Client: A tryptophan on one of the target's loops stands out at this site. The target is chloroplastic FAD synthetase 1 (RIBF1) from Arabidopsis thaliana.

Target sequence: AEGLSPVAGGIVALGKFDALHIGHRELAIQAARIGTPYLLSFVGLAEVLGWKPRAPIVAKCDRKRVLSSWASYCGNIAPVEFEIEFASVRHLNPQQFVEKLSRELRVCGVVAGENYRFGYRASGDASELVRLCKDFGISAYIINSVMDKNQVSVNTEEEDSKSKERGQVSSTRVRHALAAGDVRYVTELLGRPHRVISRTRTQDLTSKRGRISLQTSSLLNLPPGNGVYKACSLIVGDKHPISCKVIVDTSNLYIETEEERFHNSDESQEFQLLGIEFG

Starting minibinder: SPELRDLVQEYMELAEELRKLAKETGDELLKQAAEKISEAIDLLTRAYEIDGGDWELLDLIFEAMQLLDEAKRLIEQAVKT

Folding the sequences together gives this model.
């Protein structure tokens, strides 16, 4: 009991939660209907592969804000994210993973999407998850995929499950929509405007004739593709958002506002986080 | 540490060079190596674009790395002959 994991007694949503899109939100909602909701995220896959990590869809420092915004959908309980190093579980077969959930993490239940795969060589599927969870005394709930209204065939002329798979909200769709600069579609997929975070020197926040210039290397997460975005918001600290136009190119991001100065409660800080919302 | 996208590009270039060299020399081992690299590129491209979990991604990449190891051995054998 004492020294148990932070997720002990909880209902854990299983999946890859890089985008925190509306499909991920649905898993959290269903977990909250059953008990205390958690998201179980794996980290460190790029390190296992010896690769440079891909730019995240949601900045790590912004994940708690996004999850807090789900409280209204989750019975006023914001889901909490628990991270596991992928290296510590990558060799576990499906039974060993479910045993870890039961005996080490002490979860009471899990929720997962219908296409969930897990365990060594991705050998476990959703039906095996249900079976194994029953064996280990954990409740398991398989949640139908959230469909993308823009991609679902009307009067489906195709076969059943394949048509639904092609219409699913997914992190890949979010990445493609971002690359295309389709920020309205990104908002639909995420259920919120996309927020890009920059770690910016305080001295660089001084607007020069209404323009702030940032390097794309200062961004903590994936921006939309090159283009001009007219209906954006700039967030500096806890202040009210400032309407702006954002120009994204390969090396730079330019923020144009009618305000020429910005106030920040942490002006003594050498760096601060700047939020840019697209849409 | 390179990104997956950069690795795919590097291997595409290598496969193209091996195909050219195999055509010029008639070397069957270099031809086979290029074919294995092309198969690995397909797997890595799928890994980059597939919306799967960490275990699924690792499995595709592991298979691609095995093909690249086989290609390396074929190239080394071709150099010895």
């Amino acid at each position: 009991a004492e020294g148990l994991s932070p997720v002990a007694g909880g209902i854990v949503a299983l999946g890859k939660f890089d985008a925190l899109h509306i499909g991920h939100r649905e898993l959290a909602i269903q977990a909250a209907r059953i008990g205390t909701p958690y998201l179980l995220s794996f980290v460190g896959l790029a390190e296992v592969l010896g690769w440079k990590p891909r730019a995240p869809i949601v900045a790590k420092c912004d994940r708690k804000r996004v999850l807090s915004s789900w409280a209204s959908y989750c019975g006023n309980i914001a889901p909490v994210e628990f991270e596991i190093e992928f290296a510590s579980v990558r060799h576990l077969n499906p039974q060993q993973f479910v045993e870890k959930l039961s005996r080490e993490l002490r979860v009471c239940g899990v929720v997962a999407g219908e296409n969930y795969r897990f365990g060594y060589r991705a050998s476990g599927d959703a039906s095996e998850l249900v079976r194994l969870c029953k064996d280990f005394g954990i409740s398991a709930y398989i949640i139908n995929s959230v469909m993308d209204k823009n991609q679902v065939s009307v009067n489906t002329e195709e076969e059943d499950s394949k048509s639904k798979e092609r219409g699913q909200v997914s992190s890949t769709r979010v990445r493609h929509a971002l690359a295309a600069g389709d920020v309205r579609y990104v908002t639909e997929l995420l259920g919120r405007p996309h927020r890009v975070i920059s770690r910016t020197r305080t001295q660089d926040l001084t607007s020069k004739r209404g323009r702030i210039s940032l390097q794309t290397s200062s961004l903590l997460n994936l921006p939309p593709g090159n283009g001009v975005y007219k209906a954006c918001s700039l967030i500096v600290g806890d202040k009210h958002p400032i309407s702006c136009k954002v120009i994204v190119d390969t090396s730079n991001l330019y923020i144009e506002t009618e305000e020429e100065r910005f106030h920040n409660s942490d002006e003594s800080q050498e760096f601060q986080l700047l939020g840019i919302e697209f849409g | 540490s390179p990104e997956l996208r950069d690795l795919v590009q590097e291997y595409m270039e290598l496969a193209e060079e091996l195909r050219k060299l195999a055509k010029e020399t008639g070397d069957e081992l270099l031809k086979q190596a290029a074919e294995k690299i092309s198969e690995a590129i397909d797997l890595l491209t799928r890994a980059y674009e597939i919306d799967g979990g960490d275990w699924e991604l690792l499995d595709l990449i592991f298979e691609a790395m095995q093909l690249l190891d086989e290609a390396k051995r074929l190239i080394e054998q071709a150099v010895k002959t």

Consultant: That is target Trp51, which meets binder Ser1, Leu4, Leu7 and Ile61. The binder's own Trp55 sits among target Phe42, Phe86, Phe97 and Phe118. Every structure and binding verdict here is computed from a modelled interface, not measured.

Client: How does the first round, D59Q with I61V, look for binding?

Consultant: Very poor: predicted binding deteriorates sharply. In the binder's third helix, Asp59 pairs with target Arg121, and Ile61 rests against target Leu49 and Trp51. The variant cannot be placed reliably. Losing the salt bridge is a plausible cause, and neither change is kept.

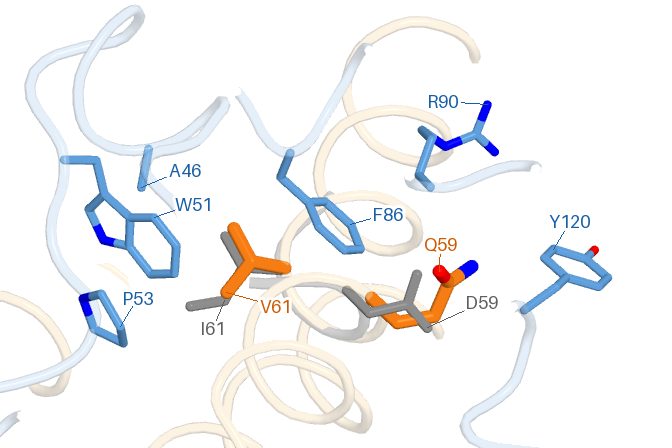
D59Q and I61V, with the old binder overlaid on the new pose near target Trp51, Phe86 and Arg90; old side chains are gray, new ones orange and target residues blue. Here and below, any dashes link polar atoms that lie close in one sampled model; the text counts only contacts that most of the models share.

Client: Does the T45E, I61V variant bind less well than the parent, our best design so far?

Consultant: No, about as well, by prediction. Binder Val61 still reaches target Leu49 and Trp51, while position 45, in the second helix, makes no lasting contact either way. The parent stays.

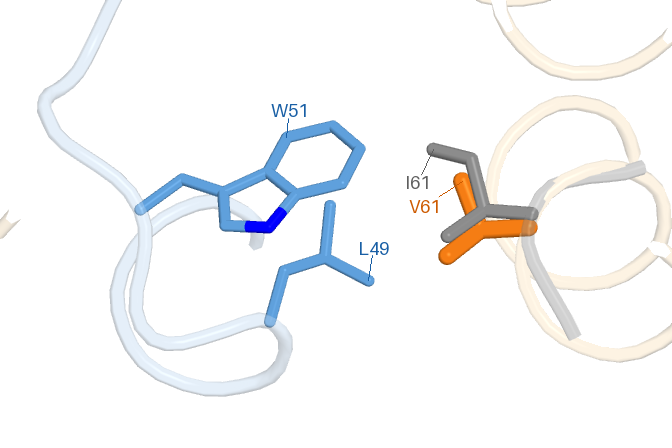
I61V beside target Leu49 and Trp51.

Client: Would I61V with Q66E be a stronger or weaker candidate?

Consultant: Neither; it seems equivalent in the model and is set aside. Valine again keeps isoleucine's partners, and neither glutamine nor glutamate at binder position 66 engages the target.

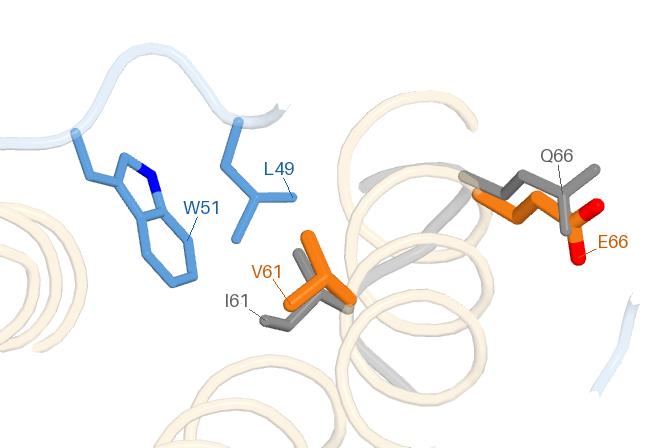
I61V and Q66E, with target Leu49 and Trp51.

Client: Explain what I61V alone does to binding.

Consultant: It slightly enhances predicted binding and joins the parent. Valine is one carbon smaller but fits the same hydrophobic patch, and binder Tyr48 now leans on target Arg54, perhaps through a small shift in pose. This also points to D59Q as the first round's problem.

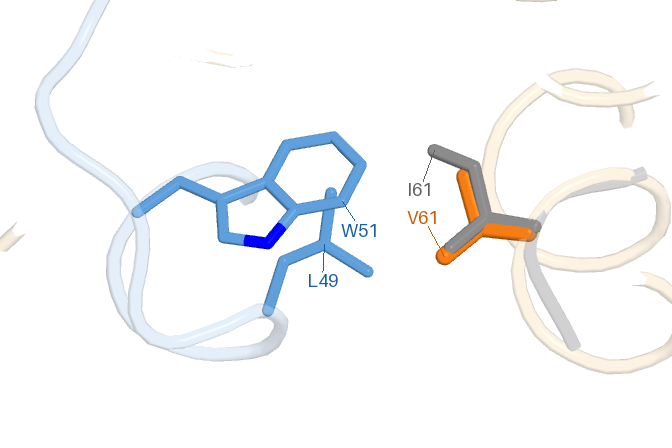
I61V against target Leu49 and Trp51.

Client: After G53T, how well does this binder bind?

Consultant: Better than before, the prediction says. Gly53, in the loop before the binder's third helix, only grazes target Lys16. Threonine lies against target Tyr116 and hydrogen-bonds to the backbone of target Arg117, a setting that likely suits its methyl and hydroxyl groups. It is carried forward.

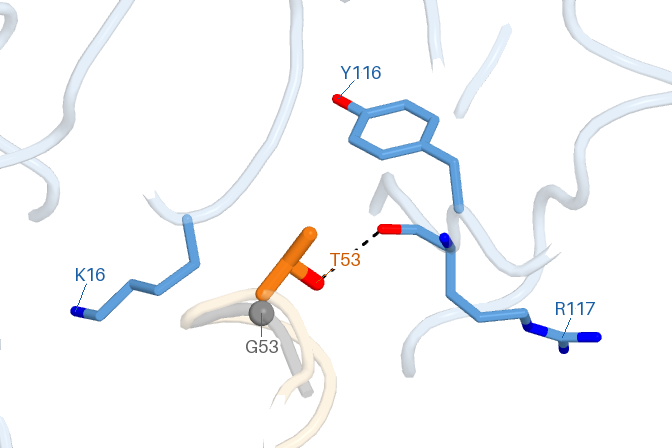
G53T among target Lys16, Tyr116 and Arg117.

Client: How does E3S look?

Consultant: Unremarkable, with predicted binding unchanged. Near the binder's N-terminus, Glu3 lies along target Lys52, which the shorter serine hardly reaches. That contact seems dispensable, but the parent stays.

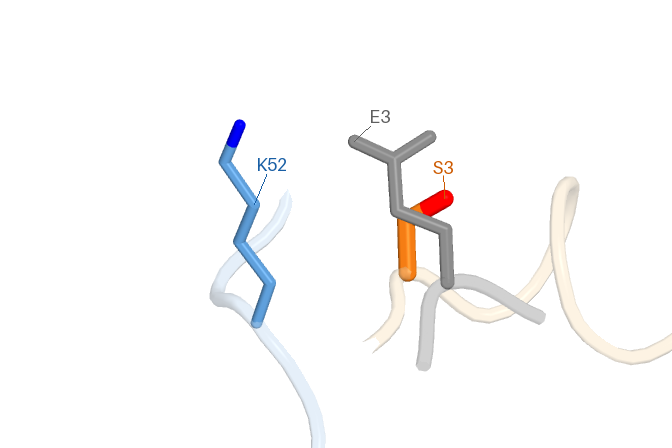
E3S near target Lys52.

Client: Does the T53G, F62M variant bind less well than the parent?

Consultant: Yes, slightly less well in the model, so it is dropped. Glycine gives up target Tyr116 and Arg117, and methionine, in the third helix, loses phenylalanine's contact with target Arg121. Either could contribute.

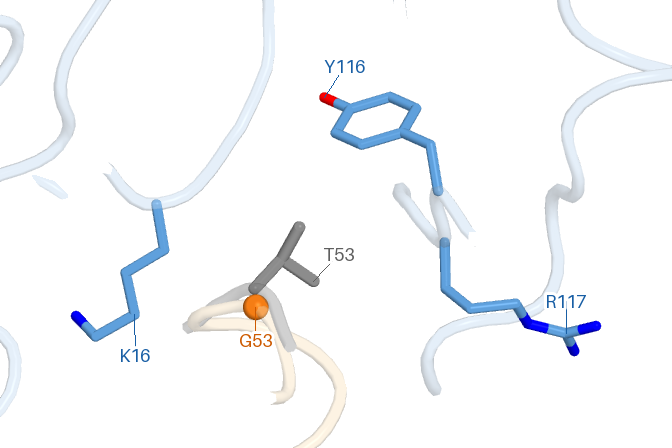
T53G with target Lys16, Tyr116 and Arg117.

Client: Would R5W with T53G be stronger or weaker?

Consultant: Weaker, the prediction suggests, and it is not kept. Binder position 5, in the first helix, has no steady partner as either residue, so the threonine's lost contacts are the likelier cause.

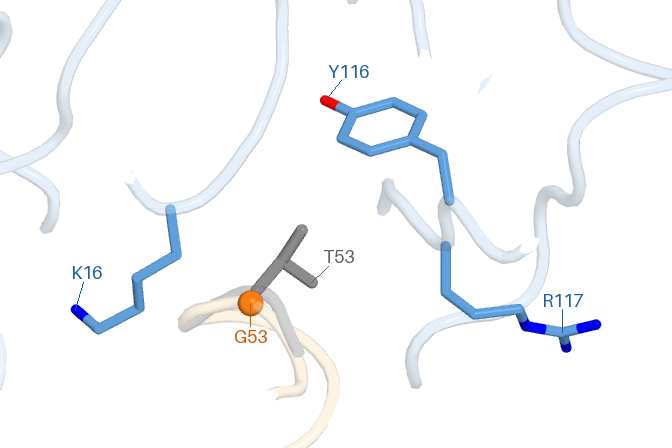
T53G beside target Lys16, Tyr116 and Arg117.

Client: Explain what G52Y, F62M and E63Q do together.

Consultant: They leave predicted binding unchanged, and the parent stands. Like glycine, Tyr52 in the binder's loop merely brushes target Lys16, though it also skims target Lys164. Binder positions 62 and 63 lose touch with target Arg121, and methionine just grazes target Leu49. Gains and losses elsewhere may cancel.

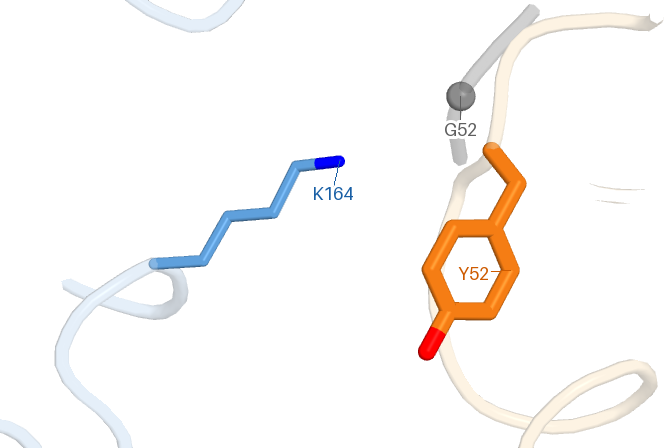
G52Y near target Lys164.

Client: After T45W and T53G, how well does it bind?

Consultant: Less well than before, by prediction, so both are discarded. The tryptophan finds no steady partner, and glycine again forfeits target Tyr116 and Arg117. Binder Pro2 also loses its backbone hydrogen bond to target Lys52.

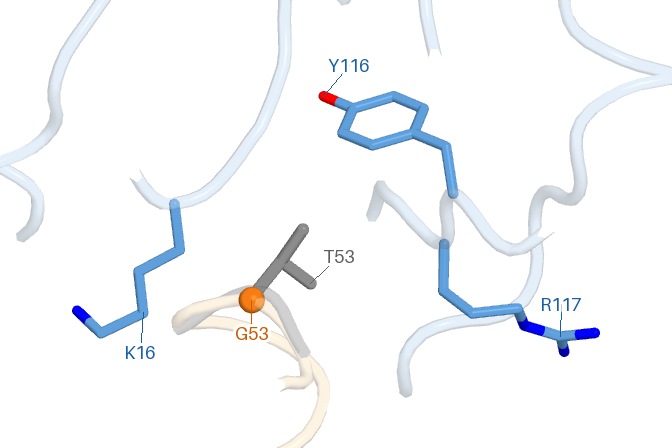
T53G facing target Lys16, Tyr116 and Arg117.

Client: How does S1K with E3S look?

Consultant: Mildly promising: predicted binding improves slightly, and both enter the parent. Binder Lys1 trades serine's hydrogen bond to the backbone of target Gly50 for packing there, and keeps target Trp51. Binder Ser3 largely releases target Lys52. Since E3S alone is neutral, the lysine or the pairing probably helps.

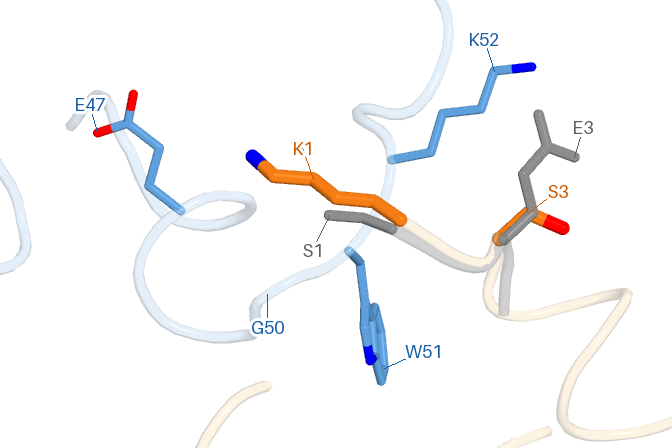
S1K and E3S with target Glu47, Gly50, Trp51 and Lys52.

Client: Does the K1S, S3E, T53S variant bind less well than the parent?

Consultant: Yes, it is predicted to, and the parent stays. Binder position 1 lets go of target Gly50 and Trp51, and both restored residues only skim target Lys52. Binder Ser53 keeps the hydrogen bond to target Arg117 but loses target Tyr116. That suggests threonine's methyl matters, though this round does not isolate it.

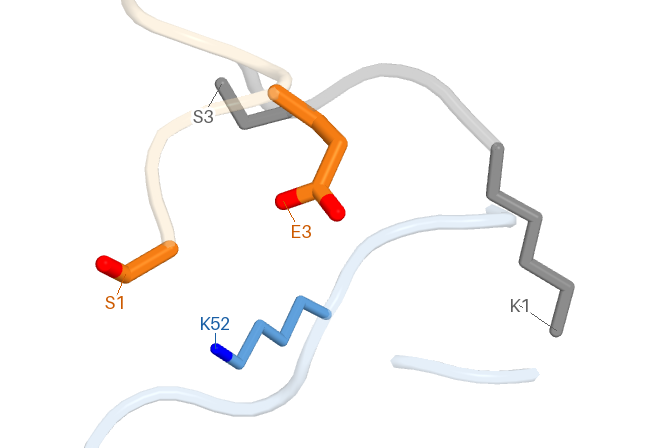
K1S and S3E near target Lys52, with the old binder overlaid on the new pose.

Client: Would D6E, L57I and F62M make a stronger or weaker candidate?

Consultant: Stronger, it seems from the model, and all three are carried forward. In the binder's third helix, Ile57 keeps leucine's contact with target Leu45 and adds target Lys16. Binder Phe62 has no steady partner in this parent, whereas flexible methionine settles against target Tyr120 and Arg121. Binder position 6 stays out of contact. The new packing may explain the gain, but no single change can claim it, and earlier combinations with F62M show no benefit.

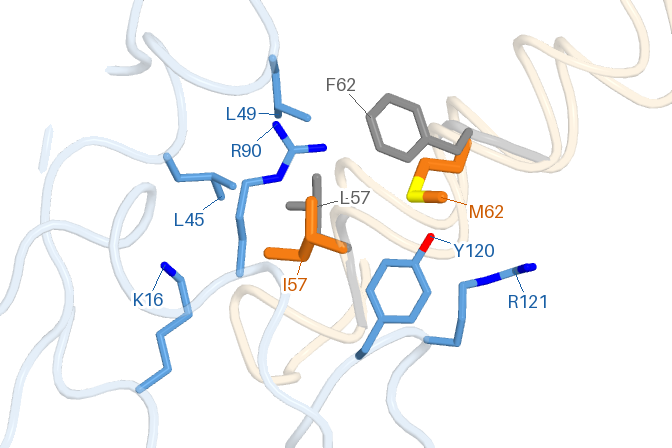
L57I and F62M with target Lys16, Leu45, Tyr120 and Arg121.

Client: Explain what E63Q does on its own.

Consultant: It leaves expected binding unchanged and is not adopted. Binder Glu63 has no lasting contact here and glutamine scarcely reaches target Arg121, so this charge appears unimportant.

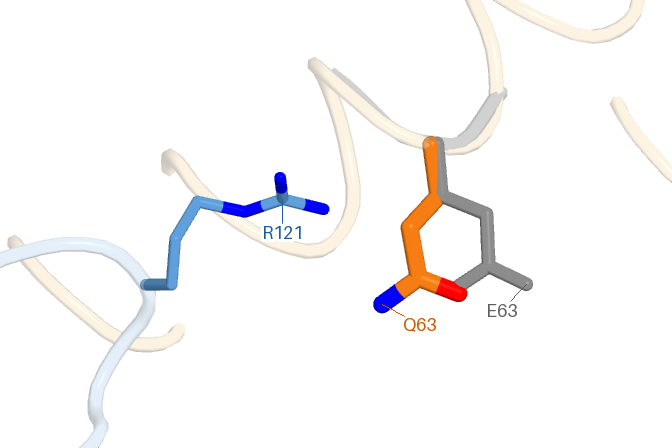
E63Q near target Arg121.

Client: After S3D and D42Q, how well does it bind?

Consultant: About as well as before, by prediction, so the parent holds. Aspartate, like serine, only brushes target Lys52 despite their opposite charges. Binder position 42, in the second helix, engages nothing either way.

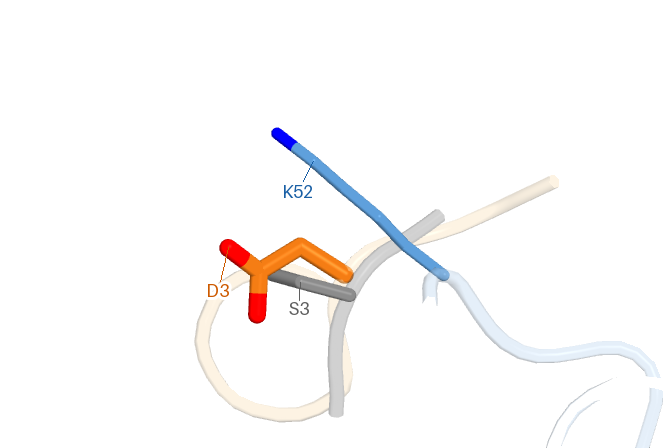
S3D near target Lys52.

Client: How does K1R look for binding?

Consultant: Unremarkable: predicted binding is about the same, and lysine stays. Binder Lys1 touches target Trp51. Arginine keeps that contact and adds a hydrogen bond to its backbone, a salt bridge to target Glu47 and packing against target Gly50. The contacts do not explain why nothing is gained.

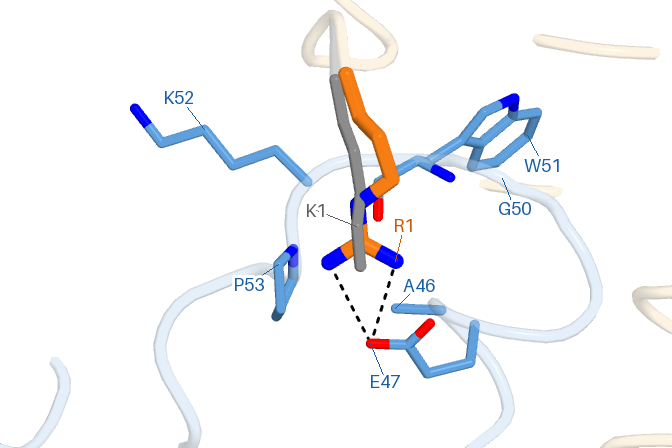
K1R with target Glu47, Gly50 and Trp51.

Client: Which design comes out best overall?

Consultant: The one carrying S1K, E3S, D6E, G53T, L57I, I61V and F62M, predicted to bind far better than the start.

Final sequence: KPSLRELVQEYMELAEELRKLAKETGDELLKQAAEKISEAIDLLTRAYEIDGTDWEILDLVMEAMQLLDEAKRLIEQAVKT

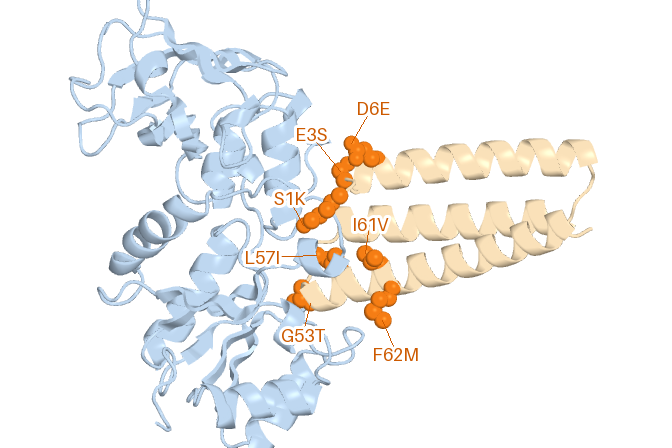
The whole final complex, with the target pale blue, the binder pale orange and side chains that differ from the start as orange spheres.

Client: What does this target want from a binder?

Consultant: The predictions favor an interface built on the binder's third helix and the loop before it. Trp55 fills the aromatic pocket, Leu58 lies against target Phe86, and Asp54 pairs with target Lys16, though none of these is varied. Binder position 53 favors threonine, which offers both packing and a hydrogen bond, and position 59 appears to need an acid facing target Arg121.

Hydrophobic binder residues Ile57, Val61 and Met62 suit the surrounding surface, while Lys1, Leu4, Leu7 and Leu44 help enclose target Trp51. The predictions argue against glycine at 53, probably serine there too, and neutralizing Asp59. They show no clear reward for adding bulk or charge where the binder hardly meets the target.